# Designing a minibinder against a YwqK family antitoxin

The target is a toxin-antitoxin system YwqK family antitoxin from Verrucomicrobiales.

Target sequence: MKTKLGAWLFLLPLILAACSQEPVQTVPYDELEWQQDVYLWKNEPFSGVAVALHEDGSKKGEYPFVEGRFDGVVREFWPNGQQSVETHFEKGQRHGSNRYWNEAGQLTKEQIYEHDRSVSVKKYEVKAEDSKGQPHGAVR

Starting binder sequence: MTKEQEELLEKYGIKNITDLYKAVKAASRTLDEIKDKVSEEEYERIKNELYKLMKELEIAYFISPN

Here is the predicted structure of the unmutated complex.
């Protein structure tokens, strides 16, 4: 597969987003300016989606905003393309599930929030060996 | 990423966007709490230091592999 196919892979998400949504202001995350809990774009509270990239150009994250505050589902990705974080925001506060994955695609943690209040935490064992003499995921 | 940036993320426990979000919220809360307790000059100085720190964390975070 040649450079043309690689360019297609980088362009495809942008094309799909344009076809599947109402017009949304999409900007690079590094164009936002933080001021006291509010994100600005060109000196105004930003509404839209900010995008960040890893050094290799792969997507690092998508960050939805309404009036300068996180609102919607934040998604982050490992450089290998596996989702690393899914965090639900409502009106600038965490509200709903927040999930974390390792680079192998295994869910490692889930936290449930109600307007920034943690109401539960579940951690999933992703094991190196440990046990009472067993080769499974028990900790010694 | 520089060794200093790595150490900064580790110092403030920044491993994902949620950690960065918490740091930003803490900075904002601190500014609100001190606004009426220090001089206007001291408030501005602390605010500028916090903004600088948050920007440094943001820069370090967005060049990290996560």
């Amino acid at each position: 597969m040649k450079t043309k196919l690689g360019a297609w892979l980088f362009l495809l998400p942008l094309i799909l987003a344009a076809c599947s949504q109402e017009p949304v202001q999409t900007v690079p995350y590094d164009e936002l300016e933080w001021q006291q809990d509010v994100y600005l774009w060109k000196n105004e509270p930003f509404s839209g989606v900010a995008v960040a990239l890893h050094e290799d150009g792969s997507k690092k994250g998508e960050y939805p905003f309404v009036e300068g505050r996180f609102d919607g589902v934040v998604r982050e990705f490992w450089p290998n393309g596996q989702q690393s974080v899914e965090t639900h925001f409502e009106k600038g506060q965490r509200h709903g599930s927040n999930r974390y994955w390792n680079e192998a695609g295994q869910l490692t943690k889930e936290q449930i929030y109600e307007h920034d209040r943690s109401v539960s935490v579940k951690k999933y064992e992703v094991k190196a060996e440990d046990s009472k003499g067993q080769p499974h995921g028990a900790v010694r | 990423m520089t060794k200093e940036q790595e150490e900064l993320l580790e110092k403030y426990g920044i491993k994902n966007i949620t950690d960065l979000y918490k740091a930003v919220k803490a900075a904002s809360r601190t500014l609100d709490e001190i606004k009426d307790k220090v001089s206007e000059e001291e408030y501005e100085r602390i605010k500028n230091e916090l903004y600088k720190l948050m920007k440094e964390l943001e820069i370090a975070y967005f060049i990290s592999p996560n």

All structures and outcomes here are computed predictions, not measurements, and real binding may differ.

## Helix 3 and the tail

What does Glu58Gly + Tyr61Phe do to the starting binder? The variant is far inferior by the score. In the starting baseline, binder Tyr61 lies against target Lys60 and Glu76 and hydrogen-bonds to Glu76, while binder Glu58 grazes target Tyr29 and Tyr39. The variant cannot be placed reliably. Losing the tyrosine hydroxyl or loosening the helix with glycine could each be responsible.

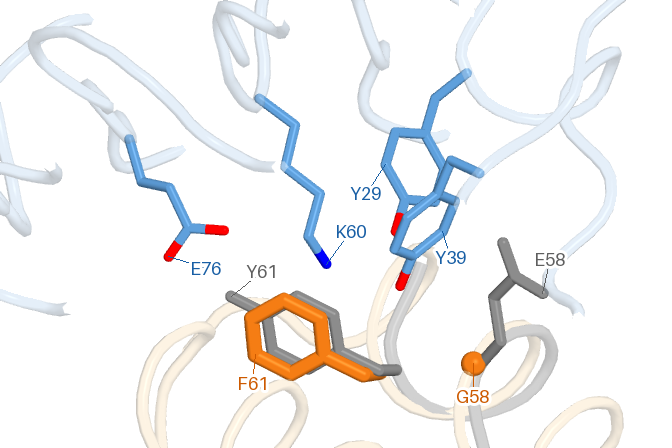
Glu58Gly + Tyr61Phe is overlaid on the baseline pose near target Tyr29, Tyr39, Lys60 and Glu76, with old side chains gray, new ones orange and target residues blue. Only one of the repeated predictions is pictured each time, with dashes for its possible hydrogen bonds; the discussion ignores those that don't recur across predictions.

Does Asn66Gln, at the binder's tail end, make a difference? The score is essentially unchanged, so the baseline stays. Asparagine only brushes target Lys60, and the longer glutamine finds no lasting partner.

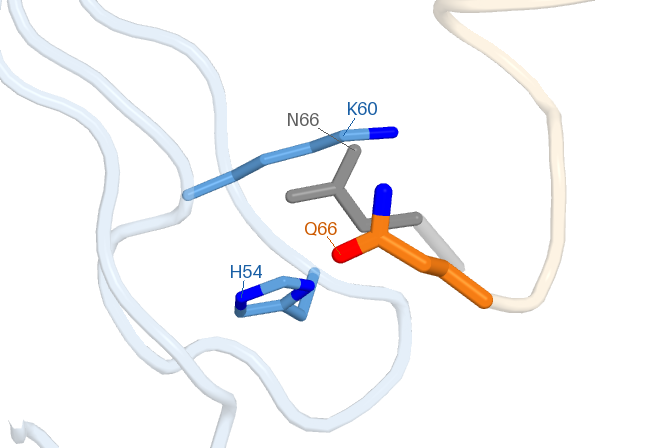
Asn66Gln appears near target His54 and Lys60, with the old binder overlaid on the new pose.

How does Phe62Val in helix 3 fare? It scores about level and is not kept. The ring rests on target Tyr29, Ala52 and Tyr63, whereas the smaller valine meets Tyr29 and Asp30. Binder Ile17 also loses target Val74, and binder Thr18 its hydrogen bond to target Tyr100. The contacts do not explain why these losses cost so little.

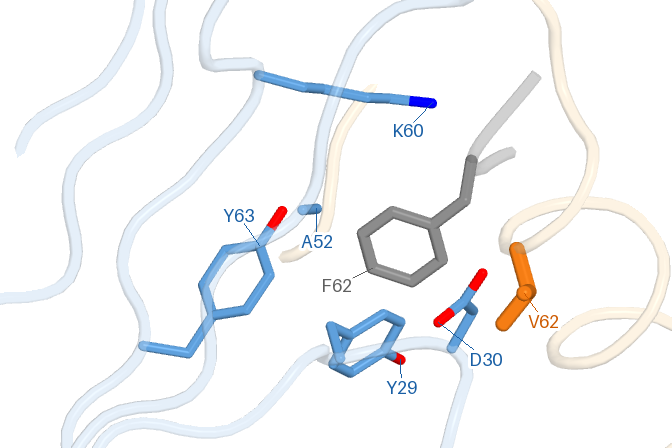
Phe62Val is shown with target Tyr29, Asp30, Ala52 and Tyr63.

## The aromatic contacts of helices 2 and 3

What follows from Tyr21Ile in helix 2? By the score, it is far inferior. The tyrosine sits among target Phe70, Phe89, Arg94 and Asp116, hydrogen-bonding to Asp116 and the Gly92 backbone. With isoleucine, no dependable binding arrangement emerges, probably because a short, branched side chain offers neither the ring's reach nor its hydroxyl.

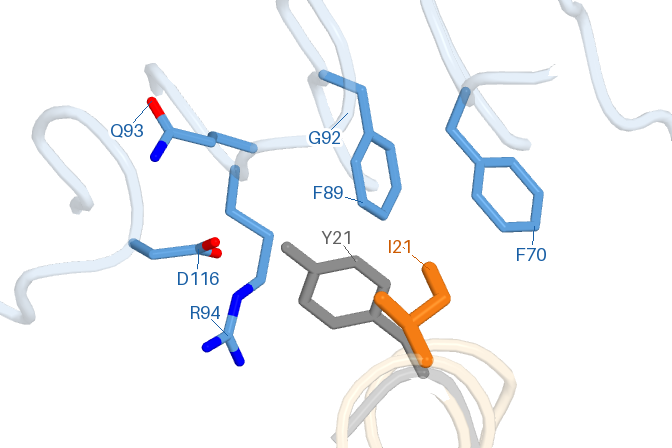
Tyr21Ile is shown among target Phe70, Phe89, Gly92, Arg94 and Asp116.

Where does Tyr51Phe + Ser64Phe leave the design? It is inferior by the score. Binder Tyr51 in helix 3 leans on target Trp34 and Gln35, and Ser64 in the binder's tail skims target His54 and Lys60. The variant's placement is uncertain, and either the missing hydroxyl at 51 or the added bulk at 64 may be the cause.

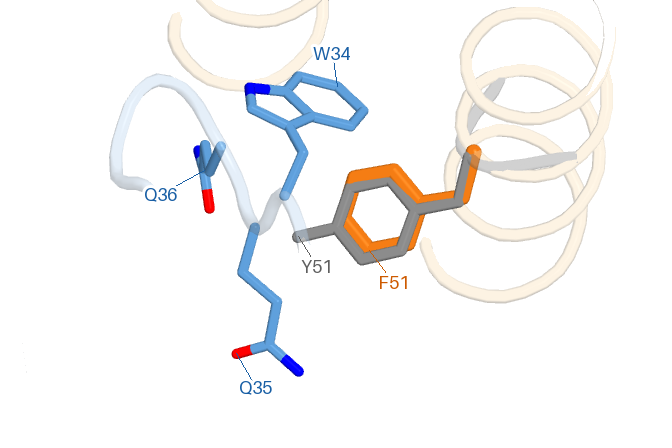
Tyr51Phe is overlaid on the baseline pose beside target Trp34, Gln35 and Gln36.

What happens when Tyr43Arg + Glu58Arg adds positive charge to helix 3? The score marks the pair as far inferior. Binder Tyr43 has only a glancing contact with target Gln36, as binder Glu58 does with target Tyr29 and Tyr39, yet the variant has no reliable pose. Both trials altering Glu58 fare badly, which hints that it matters, though neither isolates it.

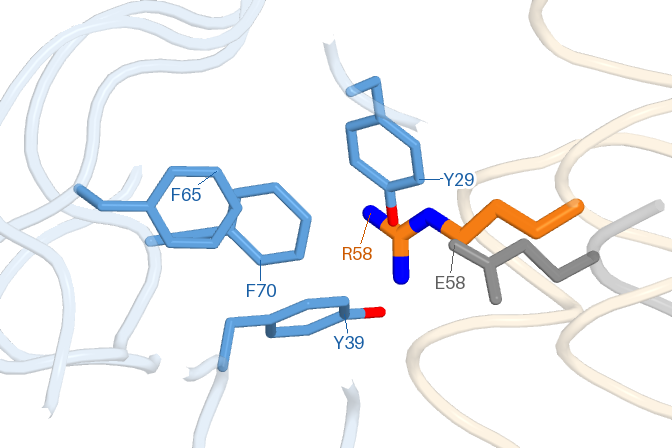
Glu58Arg is overlaid on the baseline pose near target Tyr29, Tyr39, Phe65 and Phe70.

How does Lys55Gly + Phe62Tyr, also in helix 3, compare? It is about even by the score and is not carried forward. The binder sits differently, however: its residue 62 leaves target Tyr29, Ala52 and Tyr63 for Phe89 and Arg94. Binder residue 55 trades a faint contact with target Leu32 for a backbone hydrogen bond to target Tyr39. A similar score can thus conceal a different interface.

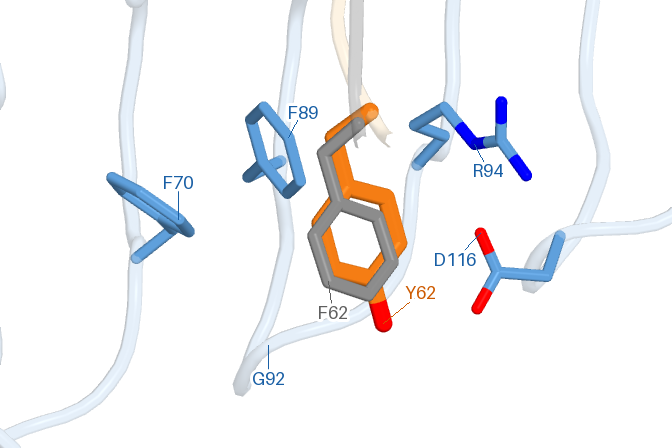
Phe62Tyr appears near target Phe89 and Arg94, with the old binder overlaid on the new pose.

## The loops and the aromatic patches

What comes of Asn16Asp, in the loop before helix 2? It is superior by the score and becomes the baseline. Asparagine lightly touches target Glu76, Val85 and Tyr100, while aspartate hydrogen-bonds to Tyr100, replacing the bond from binder Thr18. A carboxylate is a good acceptor for a tyrosine hydroxyl, which may explain the gain. Binder Tyr21 also shifts from target Arg94 toward Tyr39 and the Asp37 backbone, so the effect may not be purely local.

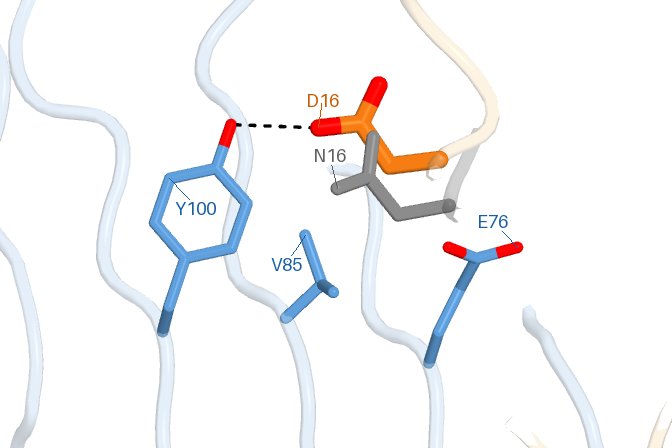
Asn16Asp is shown with target Glu76, Val85 and Tyr100.

And what of Ser64Glu in the tail? This substitution proves far inferior by the score. Serine makes a backbone hydrogen bond with target Lys60 in this baseline, whereas glutamate rests on target His54. Losing that bond may unsettle the tail, though the contacts hardly explain so large a drop.

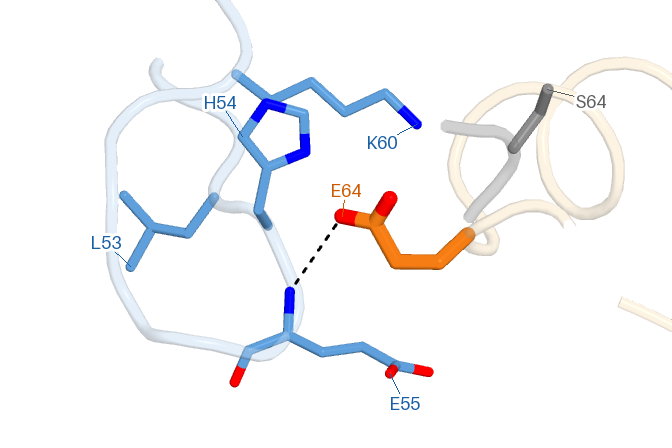
Ser64Glu is shown beside target His54, Glu55 and Lys60.

How does the binder respond to Tyr21Lys + Phe62Tyr? The result is inferior by the score. Binder Tyr21 lies against target Tyr39, Phe70 and Gly92 and bonds to the Asp37 backbone, but lysine scarcely reaches Asp37. The pose changes, with binder Tyr62 again on target Phe89 and Arg94. A flexible, charged chain probably replaces the ring poorly, but either substitution could contribute.

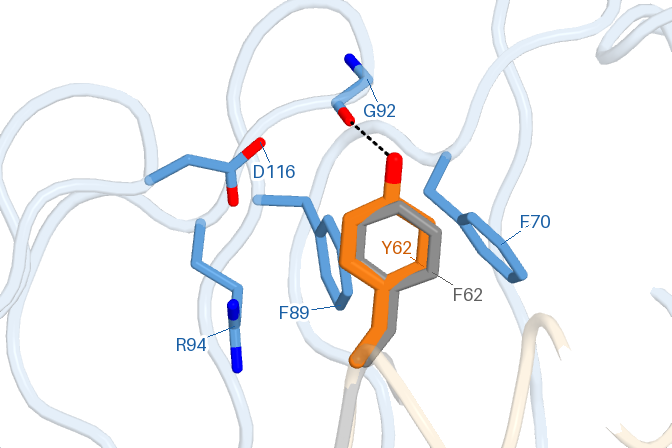
Phe62Tyr is drawn with target Phe70, Phe89 and Arg94, the old binder superposed on the new pose.

What does Asn66His do at the tail's tip? By the score, histidine is inferior. Asparagine now lies against target Trp78, while histidine only grazes Trp78 and Lys60, suggesting that the stiffer ring fits this edge less well.

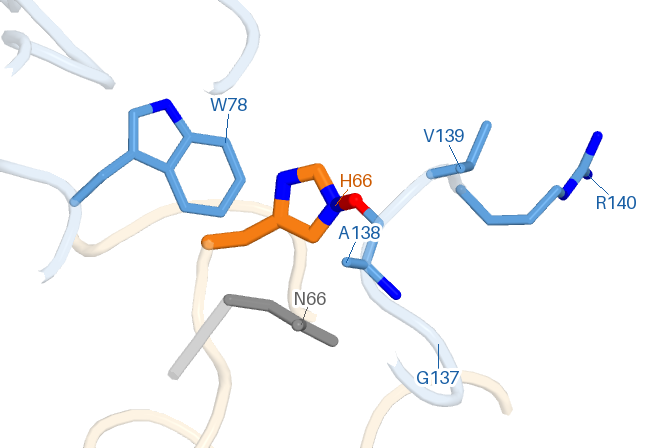
Asn66His is shown near target Trp78 and Gly137 to Arg140.

## The face of helix 2

How does Thr18Ile + Val24Gln turn out? It is far superior by the score, and both substitutions join Asn16Asp in the baseline. Binder residue 18 moves from target Arg94 to Thr87 and Phe89, a surface that should suit a nonpolar side chain. At binder position 24, valine touches target Trp34 and Asp37; glutamine keeps Trp34 and hydrogen-bonds to Tyr39. Binder Tyr21 also returns to target Arg94 and regains its bonds to Asp116 and the Gly92 backbone. The trial cannot divide the credit between the two substitutions.

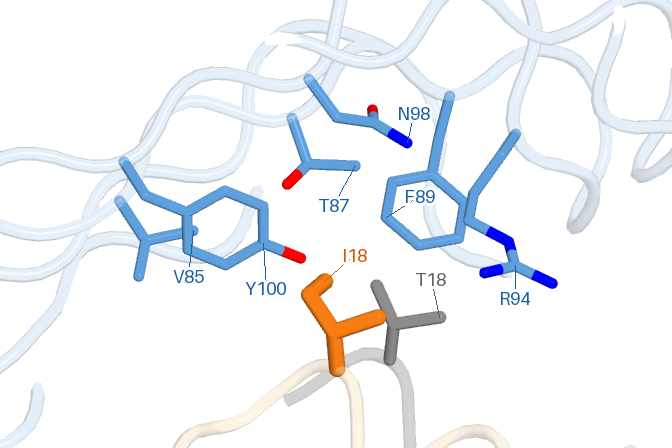
Thr18Ile is shown with target Thr87, Phe89 and Arg94.

Does Gln24His + Asn66Gln shift the balance? The score holds about steady, and the baseline stands. Binder His24 preserves the contact with target Trp34 and the bond to Tyr39, so it seems able to do glutamine's job. Binder residue 66 exchanges a backbone bond to target Lys60 for contact with His54 and Trp78, while binder Glu58 loses a hydrogen bond to target Tyr29.

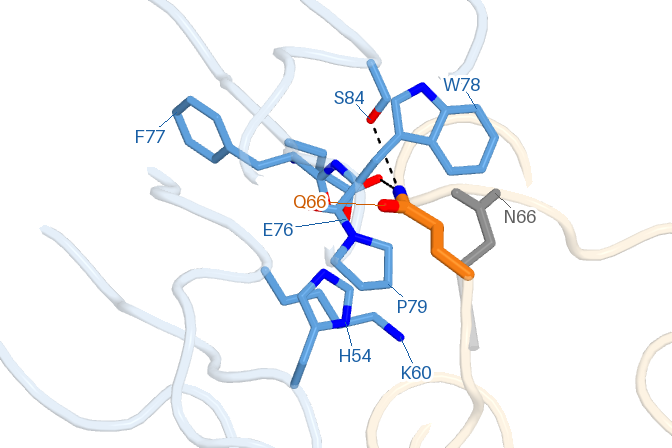
Asn66Gln is shown near target His54, Lys60 and Trp78.

## Around target Tyr63 and Trp34

What is the effect of Phe62Gln? The score places it as inferior. Phenylalanine spans target Tyr29, Ala52, Lys60 and Tyr63, but glutamine reaches only Tyr29 and Asp30. Hydrogen bonds from binder Tyr51 to the target's Gln36 backbone and from binder Glu58 to target Tyr29 also disappear. Valine has the same partners as glutamine without a penalty on an earlier baseline, so polarity or these lost bonds may matter more than ring size.

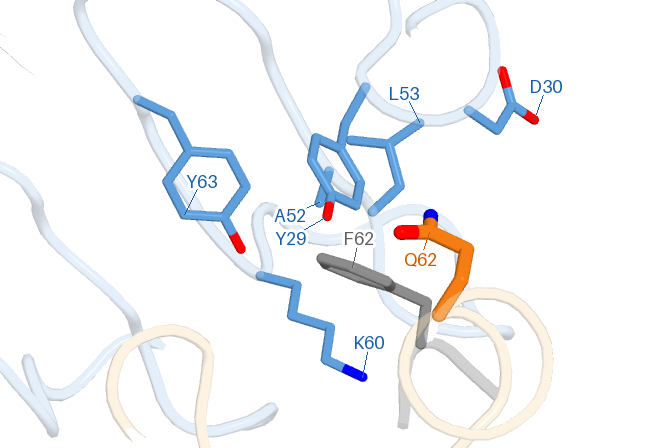
Phe62Gln is shown with target Tyr29, Asp30, Ala52 and Tyr63.

How does Ile17Val + Leu31Lys, at opposite ends of helix 2, perform? It comes out inferior by the score. Valine retains isoleucine's contacts with target Tyr63 and Glu76, but lysine gives up leucine's contact with target Gln36. Binder Tyr51 and Phe62 lose target Gln35 and Lys60 respectively, although binder Lys55 gains a salt bridge to target Glu33. Looser packing, from either substitution, plausibly outweighs the new charge pair.

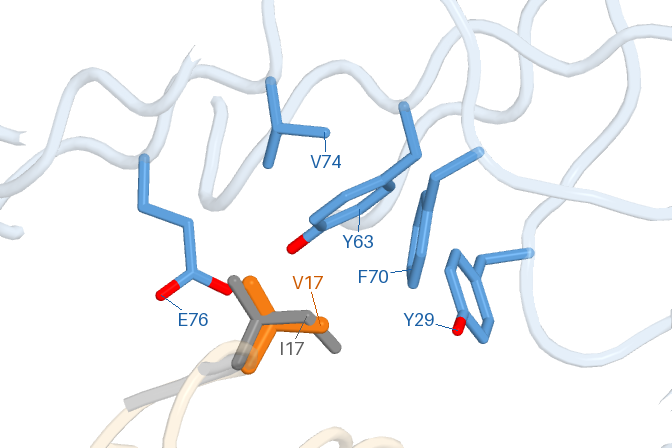
Ile17Val is shown beside target Tyr63, Val74 and Glu76.

Does Met54His in helix 3 matter? The two designs are roughly tied by the score, and methionine stays. Either side chain rests on target Trp34, whose broad ring seems to accept both. Binder Gln24 gains packing against target Tyr39 without evident benefit.

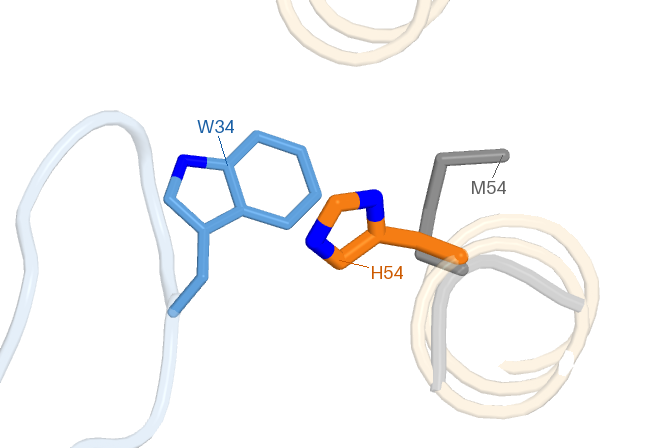
Met54His is shown against target Trp34.

What results from Gln24Val + Phe62Tyr? This pair is inferior by the score. Valine has no stable partner, losing glutamine's contacts with target Trp34 and Tyr39, and binder Tyr62 moves to target Phe89 and Arg94 in an altered pose. Every trial containing Phe62Tyr shows this move, suggesting that the added hydroxyl drives it, but its cost cannot be separated from that of losing Gln24.

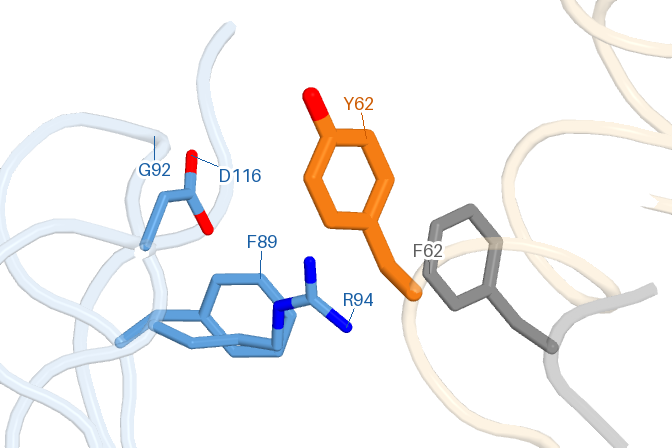
Phe62Tyr appears with target Phe89, Arg94 and Asp116, the old binder superposed on the new pose.

## What the target wants from a binder

The best design carries Asn16Asp + Thr18Ile + Val24Gln. It is far superior to the start by the score, and its interface is predicted with confidence.

Its sequence: MTKEQEELLEKYGIKDIIDLYKAQKAASRTLDEIKDKVSEEEYERIKNELYKLMKELEIAYFISPN

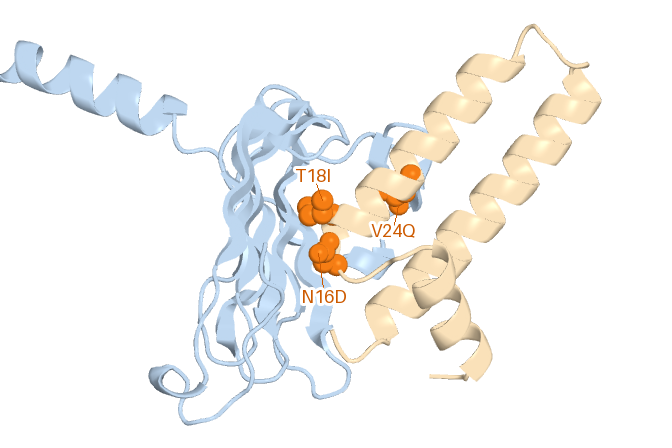
The whole final complex is shown with the target pale blue, the binder pale orange and side chains that differ from the start as orange spheres.

On binder helix 2, the predictions favor tyrosine at 21, with its ring against target Phe70 and Phe89 and hydrogen bonds to Gly92 and Asp116. They also favor isoleucine at 17, against target Tyr63 and Glu76, and a nonpolar residue at 18 together with glutamine or histidine at 24 to bond with target Tyr39. Aspartate is preferred at binder position 16, although in the best design it rests on target Val85 and no longer bonds to Tyr100.

On helix 3, binder Tyr51 and Met54 cover target Trp34, with histidine tolerated at 54. Binder Glu58 and Tyr61 bond to target Tyr29 and Glu76 respectively, though neither is tested alone. Binder position 62 appears to suit a nonpolar side chain beside target Tyr29.

The predictions argue against removing the binder's ring at 21, or placing glutamine at 62, glutamate at 64 or histidine at 66. Paired substitutions also suggest caution in replacing Glu58, and in putting tyrosine at 62, which consistently accompanies a different pose.